The target was eukaryotic translation elongation factor 1 epsilon-1.

Target sequence: MAAAAELSLLEKSLGLSKGNKYSAQGERQIPVLQTNNGPSLTGLTTIAAHLVKQANKEYLLGSTAEEKAIVQQWLEYRVTQVDGHSSKNDIHTLLKDLNSYLEDKVYLTGYNFTLADILLYYGLHRFIVDLTVQEKEKYLNVSRWFCHIQHYPGIRQHLSSVVFIKNRLYTNSH

Starting binder sequence: SGEEEAEIQAEIEELRDAIQLTRDFIRRQRRKARRKGGRERAHALQAIKNLQEVLAYLKRELRKLQ

Backbone model:
């Protein structure tokens, strides 16, 4: 998903009514947002944090200093490990590590839904949609988390829903 | 219309998937809480509490469609 399209999706998930205009910078098409009374904002993470504050939902950046640090780590993980320059061959290593991390966590920070969950869900969607049933079973904790986030209020929107339980795929044929 | 009913039925099944995965995860955390002590048990118990809230939410969304 192009960065400008994802940021528009994030605006809607946050309840922002006016769309911003985003430009792209350089070969990697890094998003840029021109603010009304300040410097331009560059990068998915910086712009997303700005949108969260604009929506008056700053709790999505974390409530404690520890949660804020964890959110920031996952936002950087999204940009450095999930986006653009990563090969498809590395996605299964990423999913294995994420699956281990989520073994005892409801959300990426543990117990609270944050911007990290939103942006990682959007960043992983193109990979999760293409998983086989066997791969979804292998990454069971990722599957549970992703399935939960795709049903979280206002998050999935027009994105395709991913099917996780294989028995449902065949029961409707009868 | 038949197309609208098919879309609603698909959403119902997707919510049932989410509910089942959430229940399965609760079950796994309950097993962990019985086997572990200390911080691991405390984390499992807190995860169960949060997952019960998620489950309640998903069930409410399902009821809106039924």
């Amino acid at each position: 998903m192009a960065a400008a399209a994802e940021l528009s999706l994030l605006e809607k998930s946050l309840g922002l009514s006016k769309g911003n205009k985003y430009s792209a910078q350089g070969e990697r098409q890094i998003p840029v947002l021109q603010t009304n009374n300040g410097p331009s904002l560059t990068g998915l993470t910086t712009i997303a944090a700005h949108l969260v504050k604009q929506a008056n939902k700053e709790y999505l950046l974390g409530s404690t200093a520890e949660e804020k640090a964890i959110v920031q780590q996952w936002l950087e993980y999204r940009v450095t490990q999930v986006d653009g320059h990563s090969s498809k061959n590395d996605i299964h290593t990423l999913l294995k590590d994420l699956n281990s991390y989520l073994e005892d966590k409801v959300y990426l920070t543990g117990y609270n839904f944050t911007l990290a969950d939103i942006l990682l869900y959007y960043g992983l969607h193109r990979f999760i949609v293409d998983l086989t049933v066997q791969e979804k079973e292998k990454y069971l904790n990722v599957s549970r988390w992703f399935c939960h986030i795709q049903h979280y209020p206002g998050i999935r929107q027009h994105l395709s829903s991913v099917v996780f339980i294989k028995n449902r795929l065949y029961t409707n044929s009868h | 219309s038949g197309e609208e009913e098919a879309e609603i039925q698909a959403e119902i099944e997707e919510l049932r998937d989410a509910i089942q995965l959430t229940r399965d995860f609760i079950r796994r955390q309950r097993r962990k809480a019985r086997r572990k002590g200390g911080r691991e048990r405390a984390h499992a118990l807190q995860a169960i509490k949060n997952l019960q809230e998620v489950l309640a939410y998903l069930k409410r969304e399902l009821r809106k469609l039924q």

All structures and effects on binding described here came from computational prediction, not from experiments.

The first step was Arg23Gln, at a position in the binder's first helix that had no lasting contact with the target. Here the mutation raised predicted binding, and it was carried into the running best. The glutamine made no lasting contact either, so the interface offered no explanation for the gain.

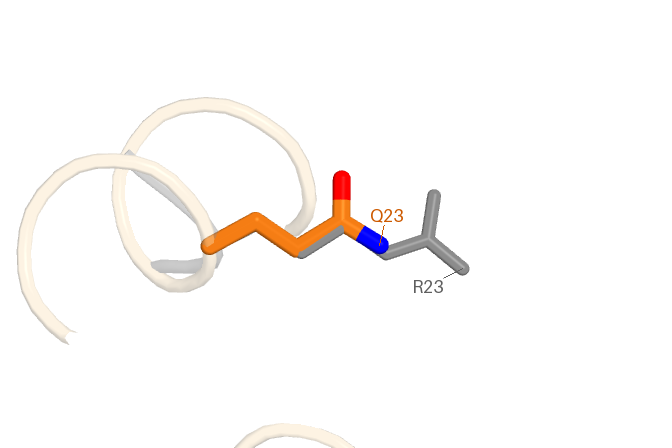
Arg23Gln, with the old side chain in gray and the new one in orange; target residues, blue in these close-ups, are too distant to appear here. Each close-up shows one of several predicted models, with close polar atoms joined by dashes; the text follows the consensus of the predictions, so the two can differ.

Gln46Val altered a residue of the second helix that lay against the target's Tyr111. It appeared to impair predicted binding severely and was dropped. The binder could no longer be placed reliably on the target. Valine is short, branched close to the backbone and less comfortable in a helix, so it may have failed to reach the tyrosine as glutamine had.

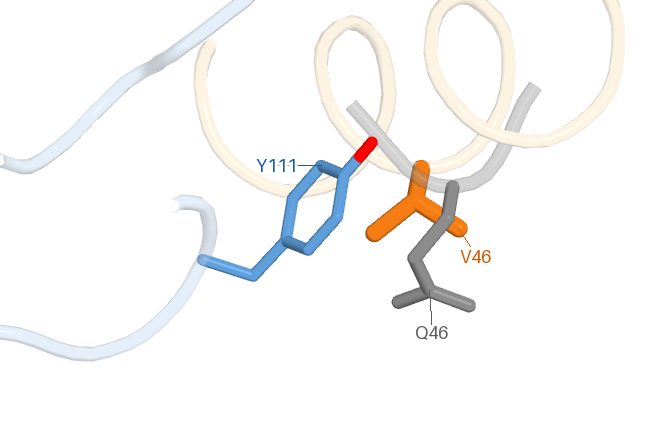
Gln46Val beside the target's Tyr111.

Tyr57Phe removed the hydroxyl from a second-helix tyrosine that hydrogen-bonded to the backbone of the target's His151 and rested on its Pro153. The bottom line was poorer predicted binding, so tyrosine stayed. Phenylalanine kept the proline contact but could not form the hydrogen bond, a plausible cause of the decline. The binder's Leu58 also lost its contact with His151, although its Glu14 gained a backbone hydrogen bond to that histidine.

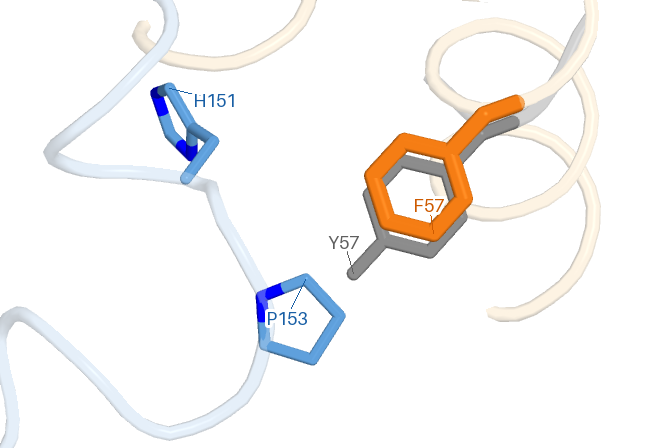
Tyr57Phe with the target's His151 and Pro153.

Leu21Ile rearranged a first-helix side chain nestled among the target's Arg144, Cys147, Phe164 and Ile165. The change hurt predicted binding badly and was discarded. No dependable arrangement of the complex emerged. Isoleucine is as large and as hydrophobic as leucine but branches nearer the backbone, which suggested that shape mattered at this site.

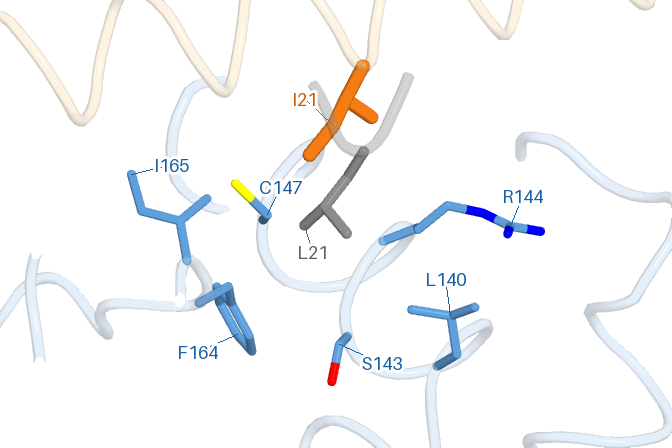
Leu21Ile among target residues including Arg144, Cys147, Phe164 and Ile165.

Leu21Gln put a polar amide into the same cluster of target residues. The binder bearing it was predicted to stick far worse than the running best, and leucine was retained. Glutamine only grazed the target's His148, and the binder moved, gaining contacts with the target's Val106 and Tyr111 but losing several along its first helix. Together, the two substitutions implied a need for both leucine's shape and its nonpolar surface.

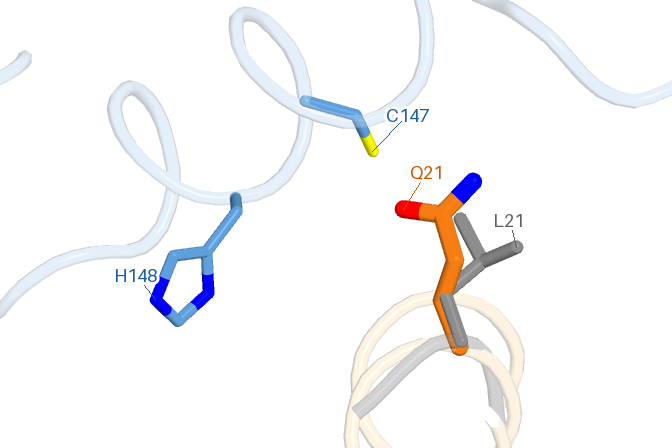
Leu21Gln near the target's Cys147 and His148, with the earlier binder superposed on the new placement.

Asp17Trp replaced a small first-helix acid that touched the target's Ile165. With this variant, binding was expected to fall steeply relative to the running best, so it was set aside. The position of the binder became uncertain. The bulky indole may have been too large for the space, or the negative charge may have been missed.

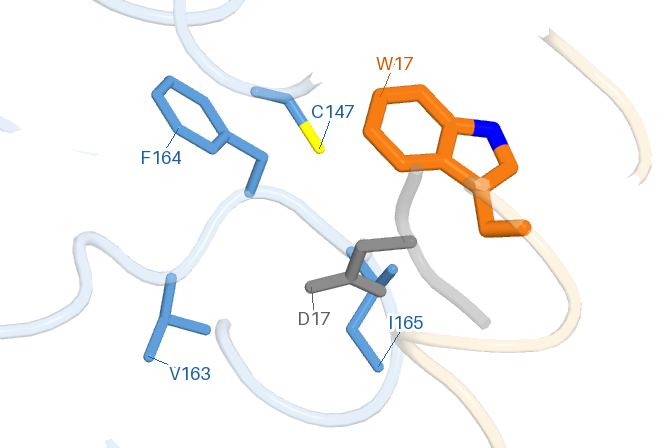
Asp17Trp with the target's Cys147, Val163, Phe164 and Ile165.

Glu11Lys reversed the charge of a first-helix residue with no persistent target contact. Here the mutation raised predicted binding greatly and joined Arg23Gln in the running best. Lysine formed no persistent contact itself, but the binder settled differently. Its Asp17 and Gln20 left the target's Ile165 for Lys166 and Tyr170 respectively, its Leu21 reached the target's His148, and its Leu15 parted from the target's His151. The new fit may have supplied the gain, though the contacts did not reveal how lysine brought it about.

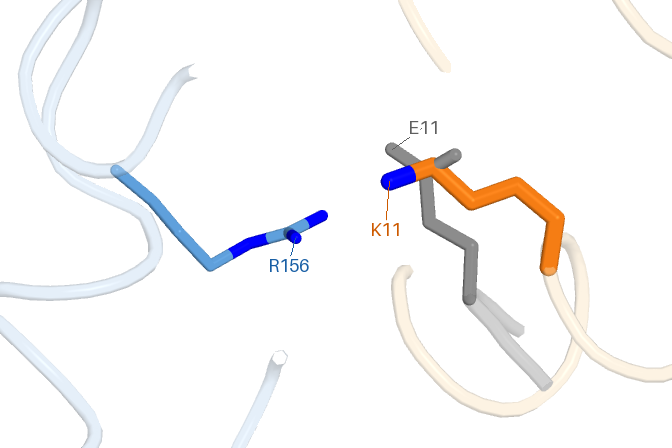
Glu11Lys near the target's Arg156.

His43Lys exchanged a second-helix ring lying against the target's Tyr111 for a flexible, charged chain. It appeared to impair modelled binding heavily and was not kept. Lysine merely brushed the target's Asp104 and Tyr111, and the binder slid, losing its newly acquired contacts with the target's Lys166, Tyr170 and His148. The flat histidine ring probably made a better partner for the tyrosine.

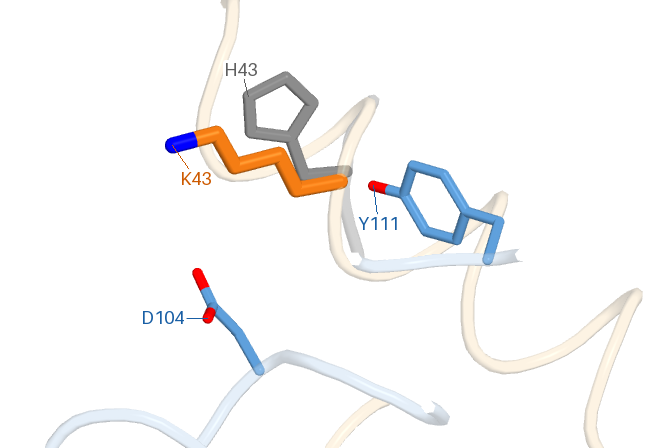
His43Lys with the target's Asp104 and Tyr111, the earlier binder superposed on the new placement.

Glu14Thr shortened a first-helix residue that hydrogen-bonded to the target's His151 and Ser161 and also leaned on that histidine. The verdict was poorer predicted binding, and glutamate remained. In a different binding arrangement, threonine still hydrogen-bonded to His151 and touched the target's Val163, but the Ser161 bond was gone. Glutamate's longer reach likely helped it bridge its two partners.

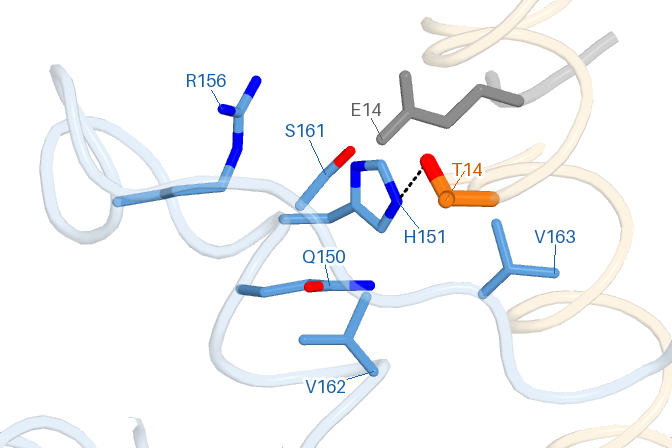
Glu14Thr among target residues including His151, Ser161 and Val163.

Leu58Met changed a second-helix residue in only glancing contact with the target's His151. The change hurt predicted binding sharply and was rejected. Methionine made fuller contact with the histidine, but the binder shifted: its Leu21 and Phe25 lost the target's His148, and its Arg39 lost a salt bridge to the target's Glu66. The local gain apparently cost more elsewhere than it was worth.

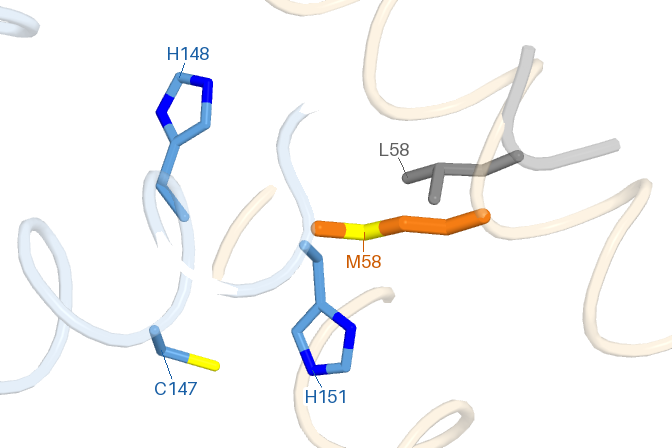
Leu58Met with the target's Cys147, His148 and His151.

Arg28His replaced a first-helix arginine whose positive charge sat close to that of the target's Arg144. The binder bearing it was predicted to stick better than the running best, and took its place. Histidine hydrogen-bonded to the target's Asp104 and lay against its Tyr170, which now touched the binder's Phe25 instead of Gln20. A mostly neutral ring probably relieved the repulsion while suiting both an acidic and an aromatic neighbor.

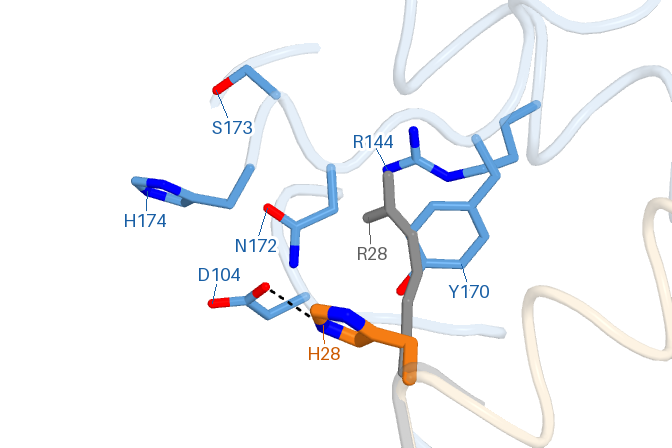
Arg28His among target residues including Asp104, Arg144 and Tyr170.

Leu51Tyr enlarged a second-helix residue that rested on the target's Val106. Binding was expected to drop far below that of the running best, so leucine stayed. Tyrosine kept the valine contact and added a hydrogen bond to the target's Arg144. However, the binder was displaced, separating its Glu14 from the target's His151 and its Leu21 from the target's His148. The ring was probably too large to fit without disturbing the first helix.

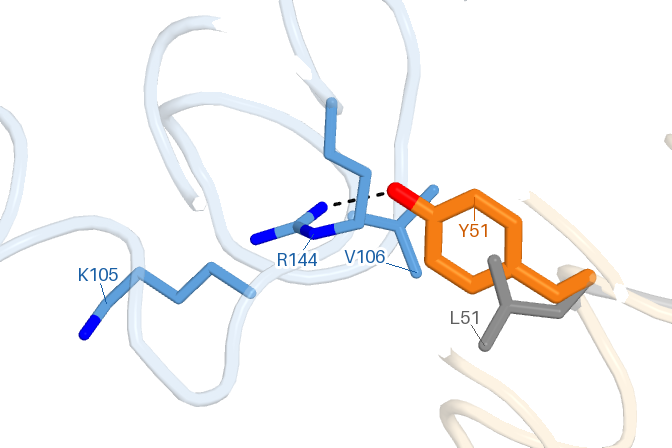
Leu51Tyr with the target's Lys105, Val106 and Arg144, the earlier binder superposed on the new placement.

Thr22Glu placed an acid at a first-helix position that just skimmed the target's His148. Here the mutation lowered predicted binding and was not adopted. Glutamate lay against His148 and hydrogen-bonded to it, while the binder's Glu14 stopped leaning on the target's His151. The cost of partly burying a charge may have outweighed the new bond.

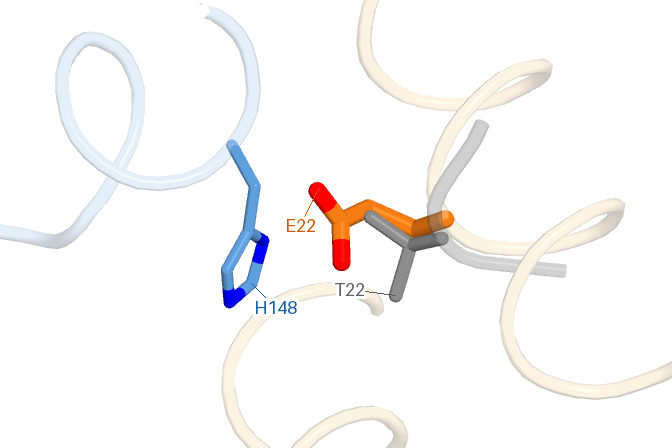
Thr22Glu beside the target's His148.

Phe25Met swapped out a first-helix ring surrounded by the target's Val106, Arg144, His148 and Tyr170. It appeared to have essentially no effect on predicted binding, and the running best kept phenylalanine. Methionine reached the same target residues, though the binder's Leu21 lost touch with Arg144. A flexible nonpolar chain seemed able to fill this space about as well as the ring.

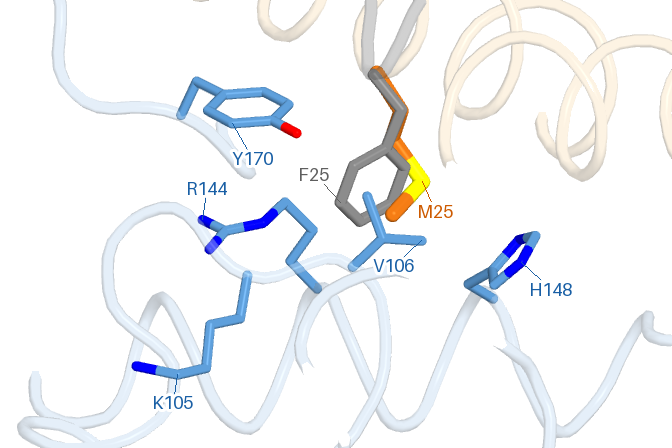
Phe25Met among target residues including Val106, Arg144, His148 and Tyr170.

Ala18Tyr introduced a large ring where a first-helix methyl group met the target's His151. The bottom line was weaker predicted binding, so alanine was kept. Tyrosine touched the target's Cys147 and His151 and hydrogen-bonded to its Gln150 and His151, but the binder's Glu14 no longer rested against that histidine. A small residue probably let the helix approach more snugly.

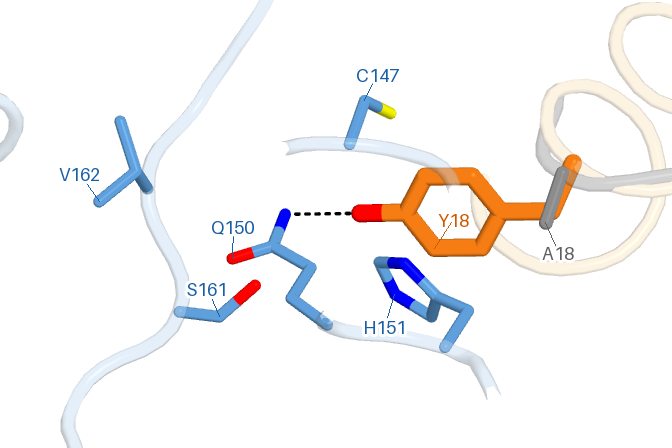
Ala18Tyr among target residues including Cys147, Gln150 and His151.

Leu58Tyr returned to the second-helix leucine at the fringe of the target's His151. The change was neutral for predicted binding and was not carried forward. Tyrosine lay against His151 and hydrogen-bonded to its backbone. The binder's Glu14 traded the target's His151 and Ser161 for a salt bridge with Arg156, and its Lys32 and Gln46 gained polar contacts with the target's Asp104 and Asn112. Gains and losses seemed to cancel; as with methionine, closer contact here came at a price elsewhere.

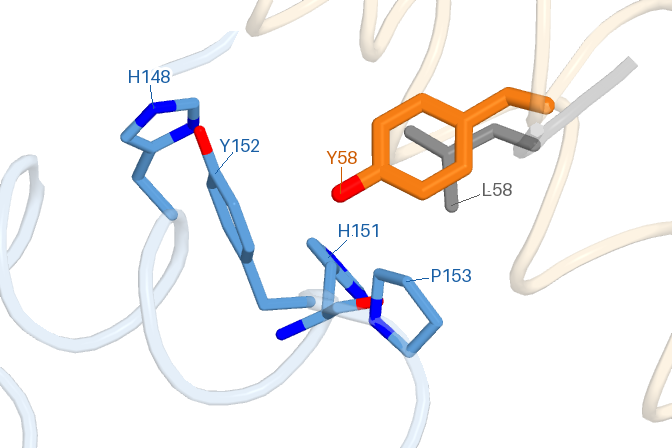
Leu58Tyr with the target's His148, His151, Tyr152 and Pro153.

Phe25Tyr added a hydroxyl to the ring lying among the target's Val106, Arg144, His148 and Tyr170. The binder bearing it was predicted to stick worse than the running best and was discarded. Tyrosine lost the Tyr170 contact and found no hydrogen-bond partner on the target, although the binder's Val54 gained contact with the target's Pro153. Since methionine had been tolerated, the site seemed to prefer a nonpolar side chain, aromatic or not.

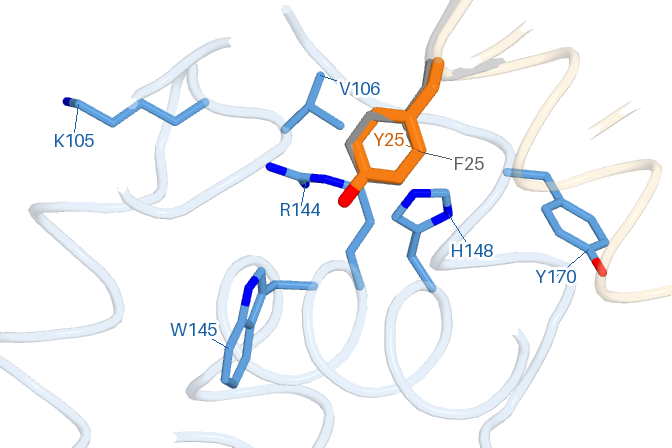
Phe25Tyr among target residues including Val106, Arg144, His148 and Tyr170.

The best design overall carried Glu11Lys + Arg23Gln + Arg28His. Its predicted binding was far better than that of the starting binder, and its interface was modelled with confidence.

Final binder sequence: SGEEEAEIQAKIEELRDAIQLTQDFIRHQRRKARRKGGRERAHALQAIKNLQEVLAYLKRELRKLQ

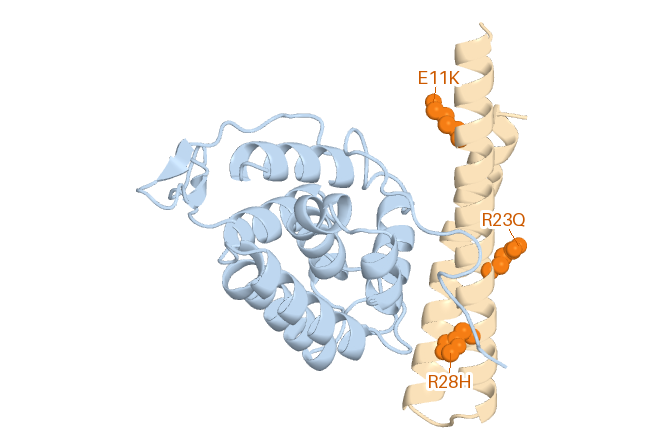
The final complex, with the target in pale blue, the binder in pale orange and the mutated side chains as orange spheres.

On the binder's first helix, the predictions favored a nonpolar core facing the target's Arg144, His148 and Tyr170: leucine at position 21, and phenylalanine or methionine at 25. Around it they favored a small Ala18 against the target's His151, a long Glu14 bridging the target's His151 and Ser161, and Asp17 beside its Lys166. Histidine at 28 suited the target's Asp104 and Tyr170 without setting a second arginine near Arg144. Lys11 and Gln23 were also preferred, despite making no lasting target contact.

On the second helix, the predictions favored His43 and Gln46 against the target's Tyr111, Leu51 on its Val106, tyrosine at 57 by its Pro153, and leucine or tyrosine at 58. They argued against large rings at binder positions 17, 18 and 51, branching near the backbone at 21 and 46, added polarity at 21 and 25, an acid at 22, lysine at 43 and methionine at 58. An extra hydrogen bond was generally not worth disturbing the fit around the target's His148 and His151.